The surface this binder covers is mostly helical, with exposed hydrophobic side chains set among charged ones. It belongs to the integrase regulator RinA from Carnobacteriaceae.

Target sequence: MDKFTKQFIEKQLMDYPKMDEYIMHRRLELKYPIGQEDENIGGSSSGNISNPTERTVMTIHSDKRLTQLEKTKDAIEKVLDTLDTNAYALVELRYWTKPQTRTWVGVAKEIGYSERQCYNVRDLIIENIGKELGMA

We start from an 83-residue minibinder whose second helix supplies most of the interface.

Starting binder: DEEEEDEEEEELVKKGAKGLKDREERVQFLREFHKAKREITKIYNDMILEADSPEEIKKLMKVMRLVIIIALIILYEVFKKKE

Backbone model:
């Protein structure tokens, strides 16, 4: 796995606690679009969408930004559900504790790992998320 | 506005975790809370998509945040009794 892919996945893991918020905000943008972007231009959508609820569901289903957010959230959750207690503590202490003041030395001391064990566990978590996303 | 409410949840989670003396119990508490939050969020997201007005959506989001805090308190009490 190359360096840029690892950095991208690590960023997504860091942002994970906010992903439900991002997903809900995107769903609301699609349901209540500013400037009526779901409007009467419907030449390509002149099909048989018969009611506002069905049209909203079809728009949400087809949105690529929302699909990618949900796919990323699901991939992270699948990997998190496989972690043992120490690996989960590593993620919590390093990525989800605010302000982010813990060095890897500090994380290692807290969970009882060597610094190298932390790096190995981190790299495995990132690799497994990448596999779930089809990037590795 | 939403950032201030997120900070309140995060501080309550940290405070609850510090109240548990066993490190493995603290990690399991955090893990179970995040799982509960996922399920509550899923249920409320479905209701928000069916809501008819922005006012109803705001009420549902406020209730969802309250339910998450209640789940946090209940989980803390359950884990505290195990100690």
């Amino acid at each position: 796995m190359d360096k840029f892919t690892k950095q991208f996945i690590e960023k997504q893991l860091m942002d994970y606690p906010k992903m439900d918020e991002y997903i809900m905000h995107r769903r609301l943008e699609l349901k209540y679009p500013i400037g009526q972007e779901d409007e009467n231009i419907g030449g390509s959508s002149s099909g048989n969408i018969s009611n506002p609820t069905e049209r909203t569901v079809m728009t949400i289903h087809s949105d690529k930004r929302l699909t990618q957010l949900e796919k990323t959230k699901d991939a992270i959750e699948k990997v998190l559900d496989t972690l043992d207690t120490n690996a989960y503590a590593l993620v919590e202490l390093r990525y989800w504790t605010k302000p982010q003041t813990r060095t890897w030395v500090g994380v290692a001391k807290e969970i009882g790992y060597s610094e190298r064990q932390c790096y190995n566990v981190r790299d495995l978590i990132i690799e497994n998320i990448g596999k779930e996303l089809g990037m590795a | 506005d939403e950032e201030e409410e997120d900070e309140e949840e995060e501080e309550l989670v940290k405070k609850g975790a510090k109240g548990l003396k066993d490190r493995e119990e603290r990690v399991q508490f955090l893990r179970e809370f995040h799982k509960a939050k996922r399920e509550i969020t899923k249920i409320y997201n479905d209701m928000i998509l069916e809501a008819d007005s922005p006012e109803e959506i705001k009420k549902l989001m406020k209730v969802m945040r309250l339910v998450i805090i209640i789940a946090l308190i209940i989980l803390y009490e359950v884990f505290k009794k195990k100690e």

Every structure and outcome here is a computed prediction; none comes from an experiment. We compare each mutant with the parent sequence, meaning the best design up to that point.

## Mutant 1: R31N

R31N, in helix 2, is a large predicted loss. The arginine lies against the target's Y88 and hydrogen bonds to the backbone of L80 and L83. With asparagine, the binder cannot be placed reliably. The shorter side chain probably falls short of that anchor point.

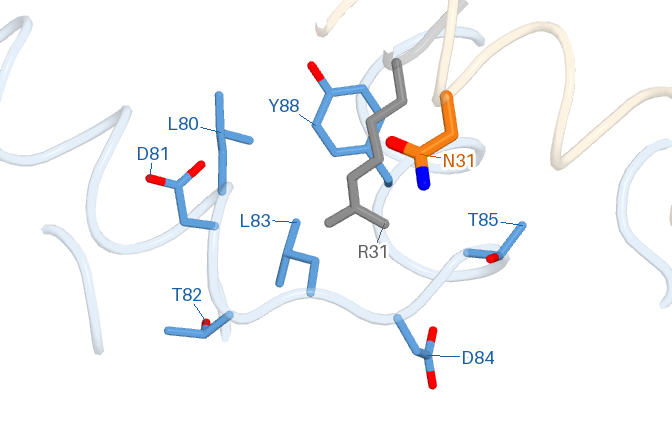
R31N near target L80, L83 and Y88, with the old side chain gray, the new one orange and target residues blue. In every panel, a dashed line is a polar contact in that particular model; only those that persist from model to model count as bonds in the text.

## Mutant 2: T41H

T41H, further along helix 2, is predicted to be tolerated. Histidine rests against target D20 just as threonine does, and the binder's N45 loses touch with target M24. We keep the parent sequence.

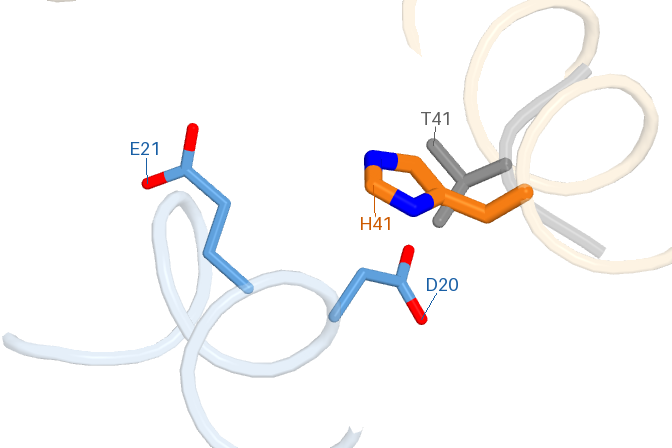
T41H beside target D20 and E21.

## Mutant 3: L30F

With L30F in helix 2, we get a poorer predicted binder. Both side chains lean on target E92, so the ring finds no new partner. Extra hydrophobic bulk beside a carboxylate may have little to offer.

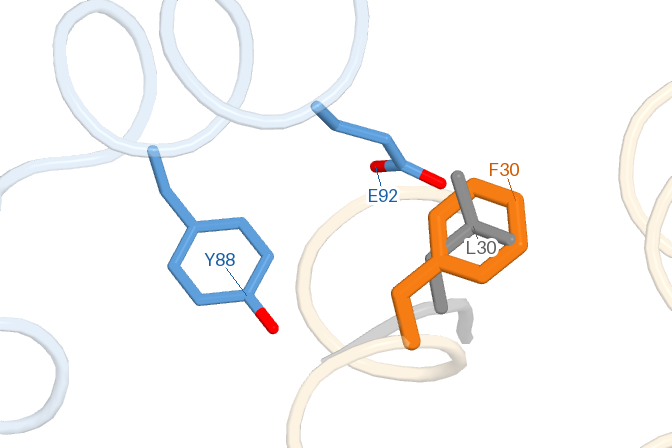
L30F with target Y88 and E92.

## Mutant 4: R38S

R38S, also in helix 2, is predicted to stabilize the complex. Arginine lies along target E77 and forms a salt bridge with D81, whereas serine hydrogen bonds to target K73 and E77. A small, neutral hydroxyl may suit this patch of mixed charge better than a long cation. This mutant becomes the parent sequence.

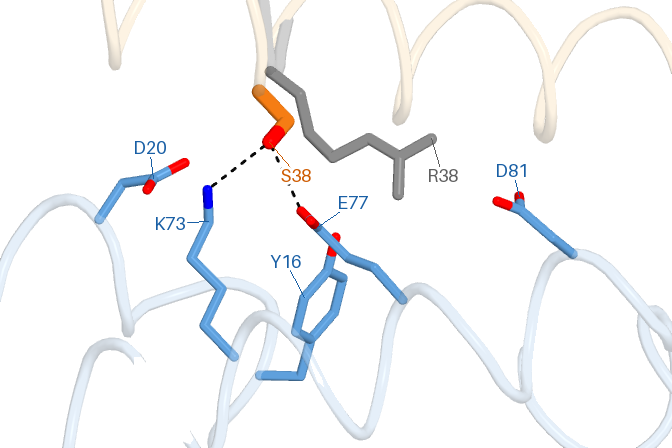
R38S among target K73, E77 and D81.

## Mutant 5: L30W

L30W is a predicted loss. Tryptophan keeps leucine's contact with target E92 and adds a hydrogen bond to it. The binder's R23 also reaches target I111, and its M64 meets target M24. These added contacts do not explain the result.

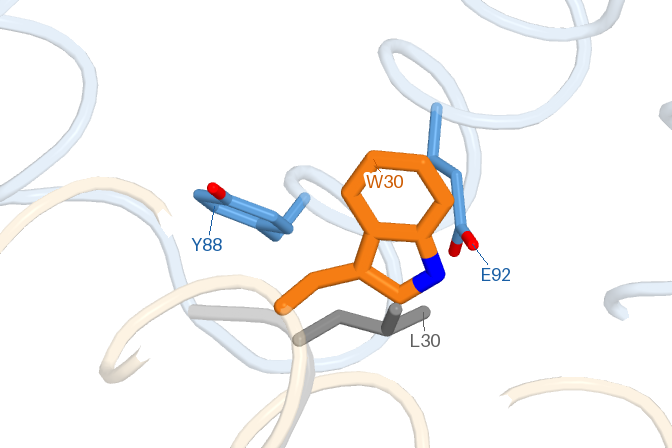
L30W next to target Y88 and E92.

## Mutant 6: L30W and L49F

Combining L30W with L49F, at the end of helix 2, is predicted to be damaging. W30 touches target E92. Position 49 keeps its backbone hydrogen bond to target K31 and its contact with I60, and the ring spreads onto target R27, K31 and T56. That wider footprint does not rescue the tryptophan mutant.

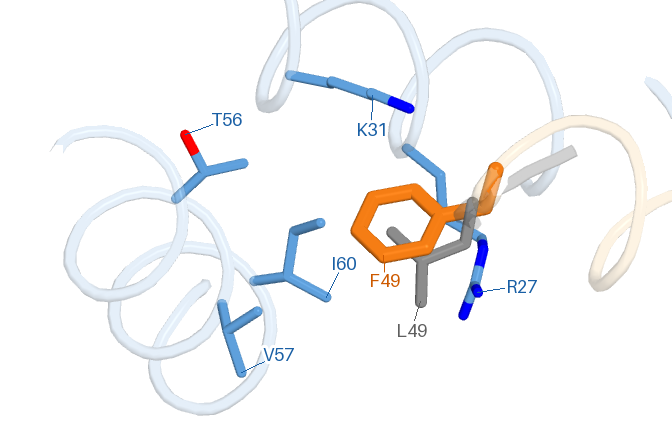
L49F with target R27, K31, T56 and I60.

## Mutant 7: L30W and T41V

L30W paired with T41V gives a poorer predicted binder. W30 hydrogen bonds to target E92, and valine, lacking threonine's hydroxyl, still sits against target D20. Since L30W scores a similar loss alone, we cannot blame the valine.

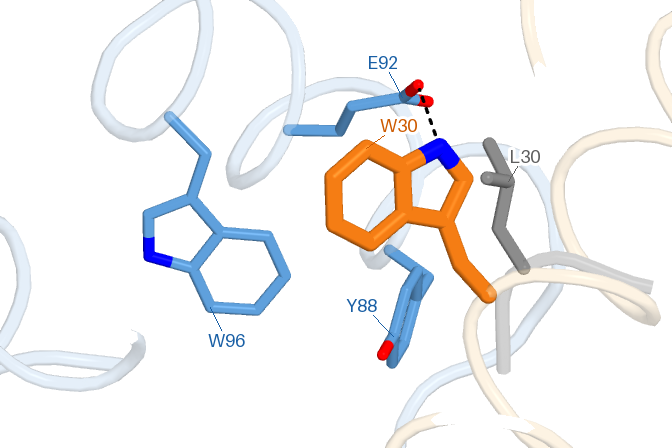
L30W near target Y88, E92 and W96.

## Mutant 8: M61I

M61I, in helix 3, leaves predicted binding about the same. Flexible methionine and branched isoleucine both meet target M24, so either hydrophobic shape seems to serve. The parent sequence stays.

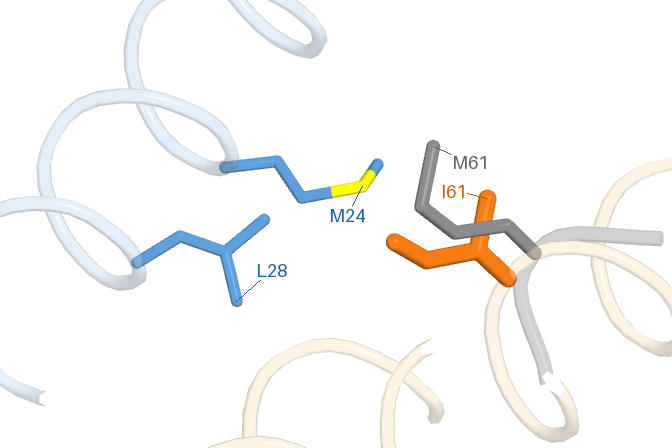
M61I beside target M24 and L28.

## Mutant 9: L30W and H34Y

Together, L30W and H34Y, a turn apart in helix 2, are predicted to destabilize the complex. Histidine's hydrogen bond to target E92 goes, and tyrosine settles against target Y16, P17 and W96. W30 bonds to E92 and also touches W96. The added aromatic contact fails to pay off, though tyrosine's own effect is not isolated.

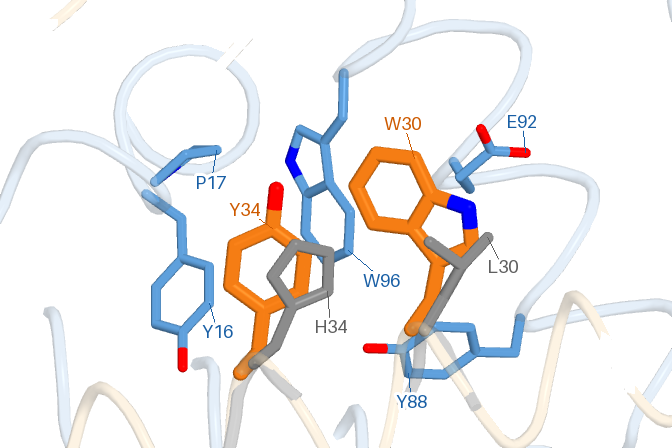
H34Y and L30W with target Y16, P17, E92 and W96.

## Mutant 10: D6E

D6E, in helix 1, makes no appreciable predicted difference. Both residues put a negative charge near target E21, so any repulsion presumably remains. We retain aspartate.

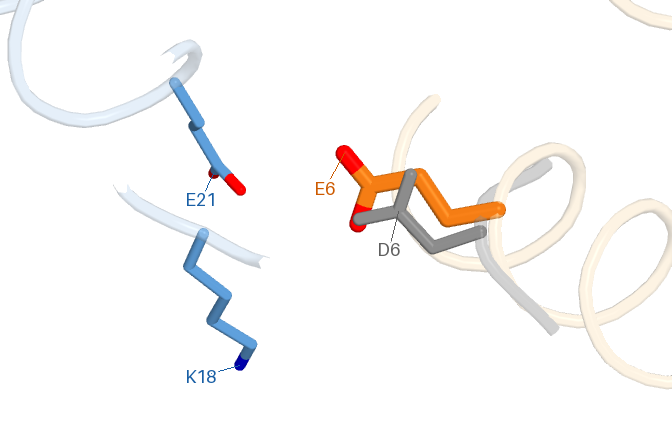
D6E near target K18 and E21.

## Mutant 11: R23F

R23F, near the start of helix 2, is a large predicted gain. Arginine hydrogen bonds to target N86, while phenylalanine nestles against target T85, A89 and I111. Covering this largely nonpolar patch probably outweighs the lost hydrogen bond and the loss of a salt bridge between binder E10 and target K98. We carry F23 forward in the parent sequence.

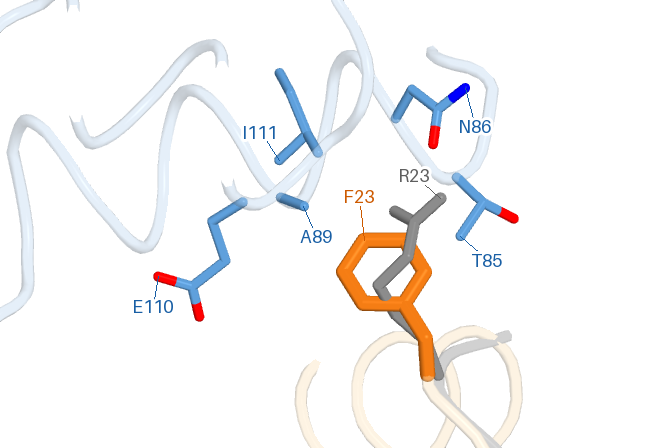
R23F among target T85, N86, A89 and I111.

## Mutant 12: E2D

E2D, at the start of helix 1, is predicted to be tolerated. Glutamate hydrogen bonds to target H25 but sits near the like charge of E21; the shorter aspartate only grazes H25. The two effects may cancel, or both may be minor. The parent sequence is unchanged.

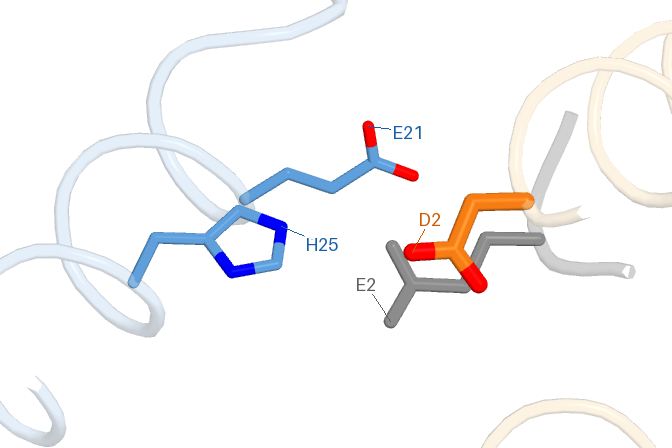
E2D with target E21 and H25.

## Mutant 13: E2D and S53F

E2D plus S53F, in the loop before helix 3, yields a far poorer predicted binder. Serine brushes target Y32, but neither new residue holds a lasting contact. Binder A51 loses its backbone bond to target K31, and binder E24 and H34 leave target T85 and Y88. Because E2D alone is tolerated, suspicion falls on S53F. Serine often caps a helix, and a bulky ring here may unsettle the loop.

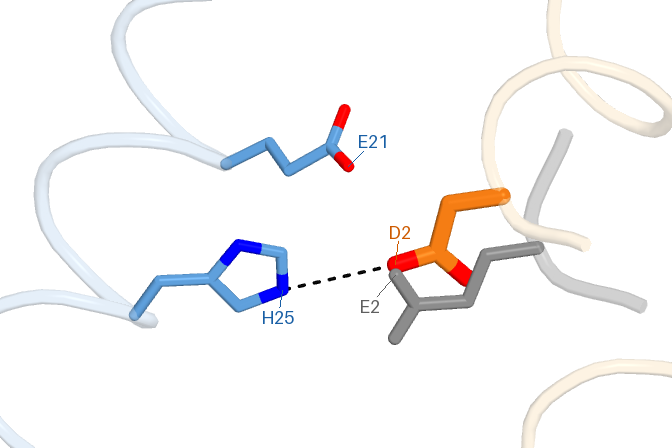
E2D shown against target E21 and H25.

## Mutant 14: V27T

V27T, in helix 2, is neutral in the prediction. Threonine has nearly valine's shape and touches the same target residues, T85, Y88 and A89. Fit may therefore matter more here than a purely nonpolar surface. We keep valine.

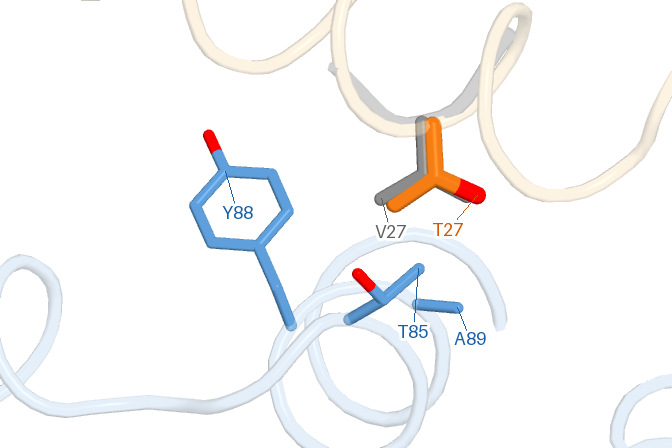
V27T facing target T85, Y88 and A89.

## Mutant 15: L30W and N45S

L30W with N45S, late in helix 2, is predicted to be advantageous. Where leucine touches only target E92, tryptophan now also reaches A89 and L93. Serine keeps asparagine's contact with target M24 and adds a hydrogen bond to R27. Elsewhere, binder S38 bonds to target D20, and binder K35 loses a salt bridge to target D81.

The earlier tryptophan mutants all have R23, so F23 may help seat the ring on this more hydrophobic surface. Alternatively, S45 may supply the gain, since neither replacement is tested alone in this background. Both enter the parent sequence.

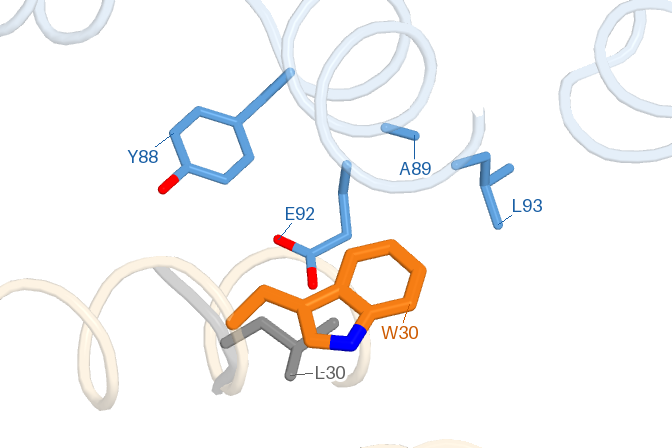
L30W against target A89, E92 and L93.

## Mutant 16: L49F

L49F on its own brings neither a predicted gain nor a loss. Like leucine, phenylalanine touches target R27, K31 and I60 and keeps the backbone bond to K31. It also reaches target T56, but leucine appears to cover enough already, and it stays.

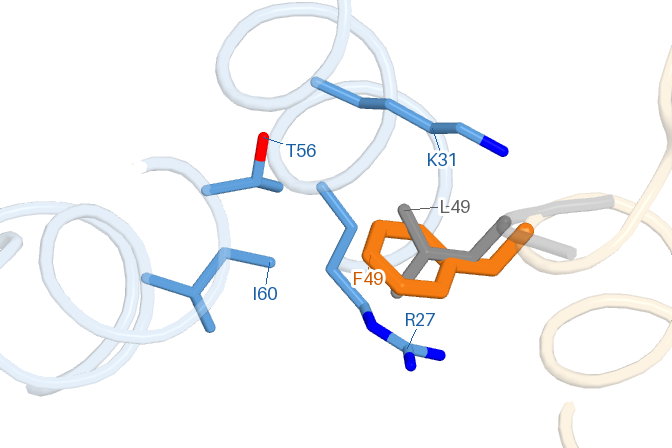
L49F among target R27, K31, T56 and I60.

## Mutant 17: E24D

Predicted binding holds steady with E24D in helix 2. Glutamate rests on target T85, which the shorter aspartate only skims, so this contact probably contributes little. We keep glutamate.

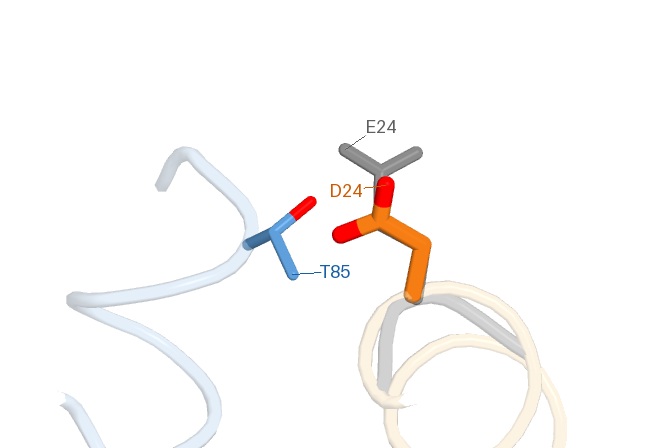
E24D beside target T85.

## Mutant 18: I43E

I43E, in helix 2, is predicted to be tolerated. Neither side chain has a persistent contact with the target, which likely explains why adding a charge matters so little. The parent sequence stands.

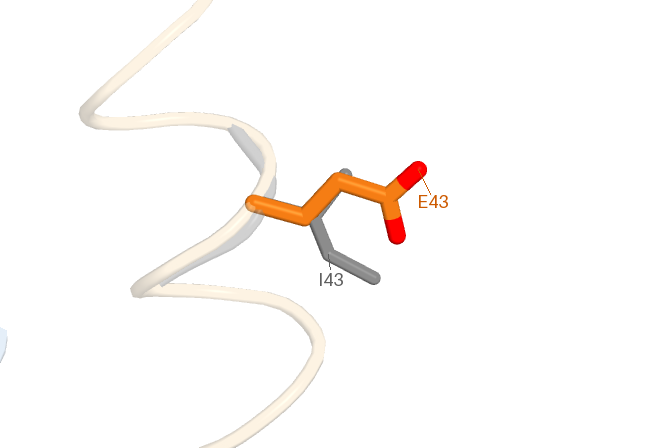
I43E, with no target residue close enough to be drawn.

## What the target asks of a binder

The best design overall is mutant 15, carrying R23F, L30W, R38S and N45S. It is a far better predicted binder than the start, and its interface is modelled with confidence.

Final binder: DEEEEDEEEEELVKKGAKGLKDFEERVQFWREFHKAKSEITKIYSDMILEADSPEEIKKLMKVMRLVIIIALIILYEVFKKKE

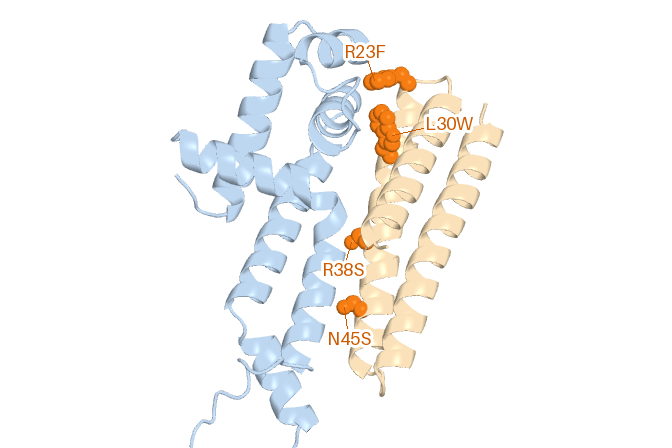
The final complex, with the target pale blue, the binder pale orange and the side chains that differ from the start as orange spheres.

The predictions favor an interface built on helix 2. They call for a hydrophobic ring at binder position 23 over target T85, A89 and I111, and accept a compact valine or threonine at 27. They favor arginine at 31, reaching the target backbone at L80, L83 and D84, and a small polar residue at 38, whose partner in the final model is target D20. Tryptophan at 30 is favored only in the company of F23 and S45, where it reaches target A89 and L93 while the serine bonds to target R27.

At the other end, binder L49, I57 and M64 provide hydrophobic contact with target I60, L28 and M24, and the backbone at binder positions 49 and 51 holds target K31. The replacements tried at binder positions 2, 6, 24, 41, 43, 49 and 61 make little predicted difference alone.

The predictions argue against shortening R31 to asparagine, putting an aromatic residue at 30 that misses target A89 and L93, and, less directly, placing a bulky ring in the loop at 53. More contacts alone do not make a better predicted binder.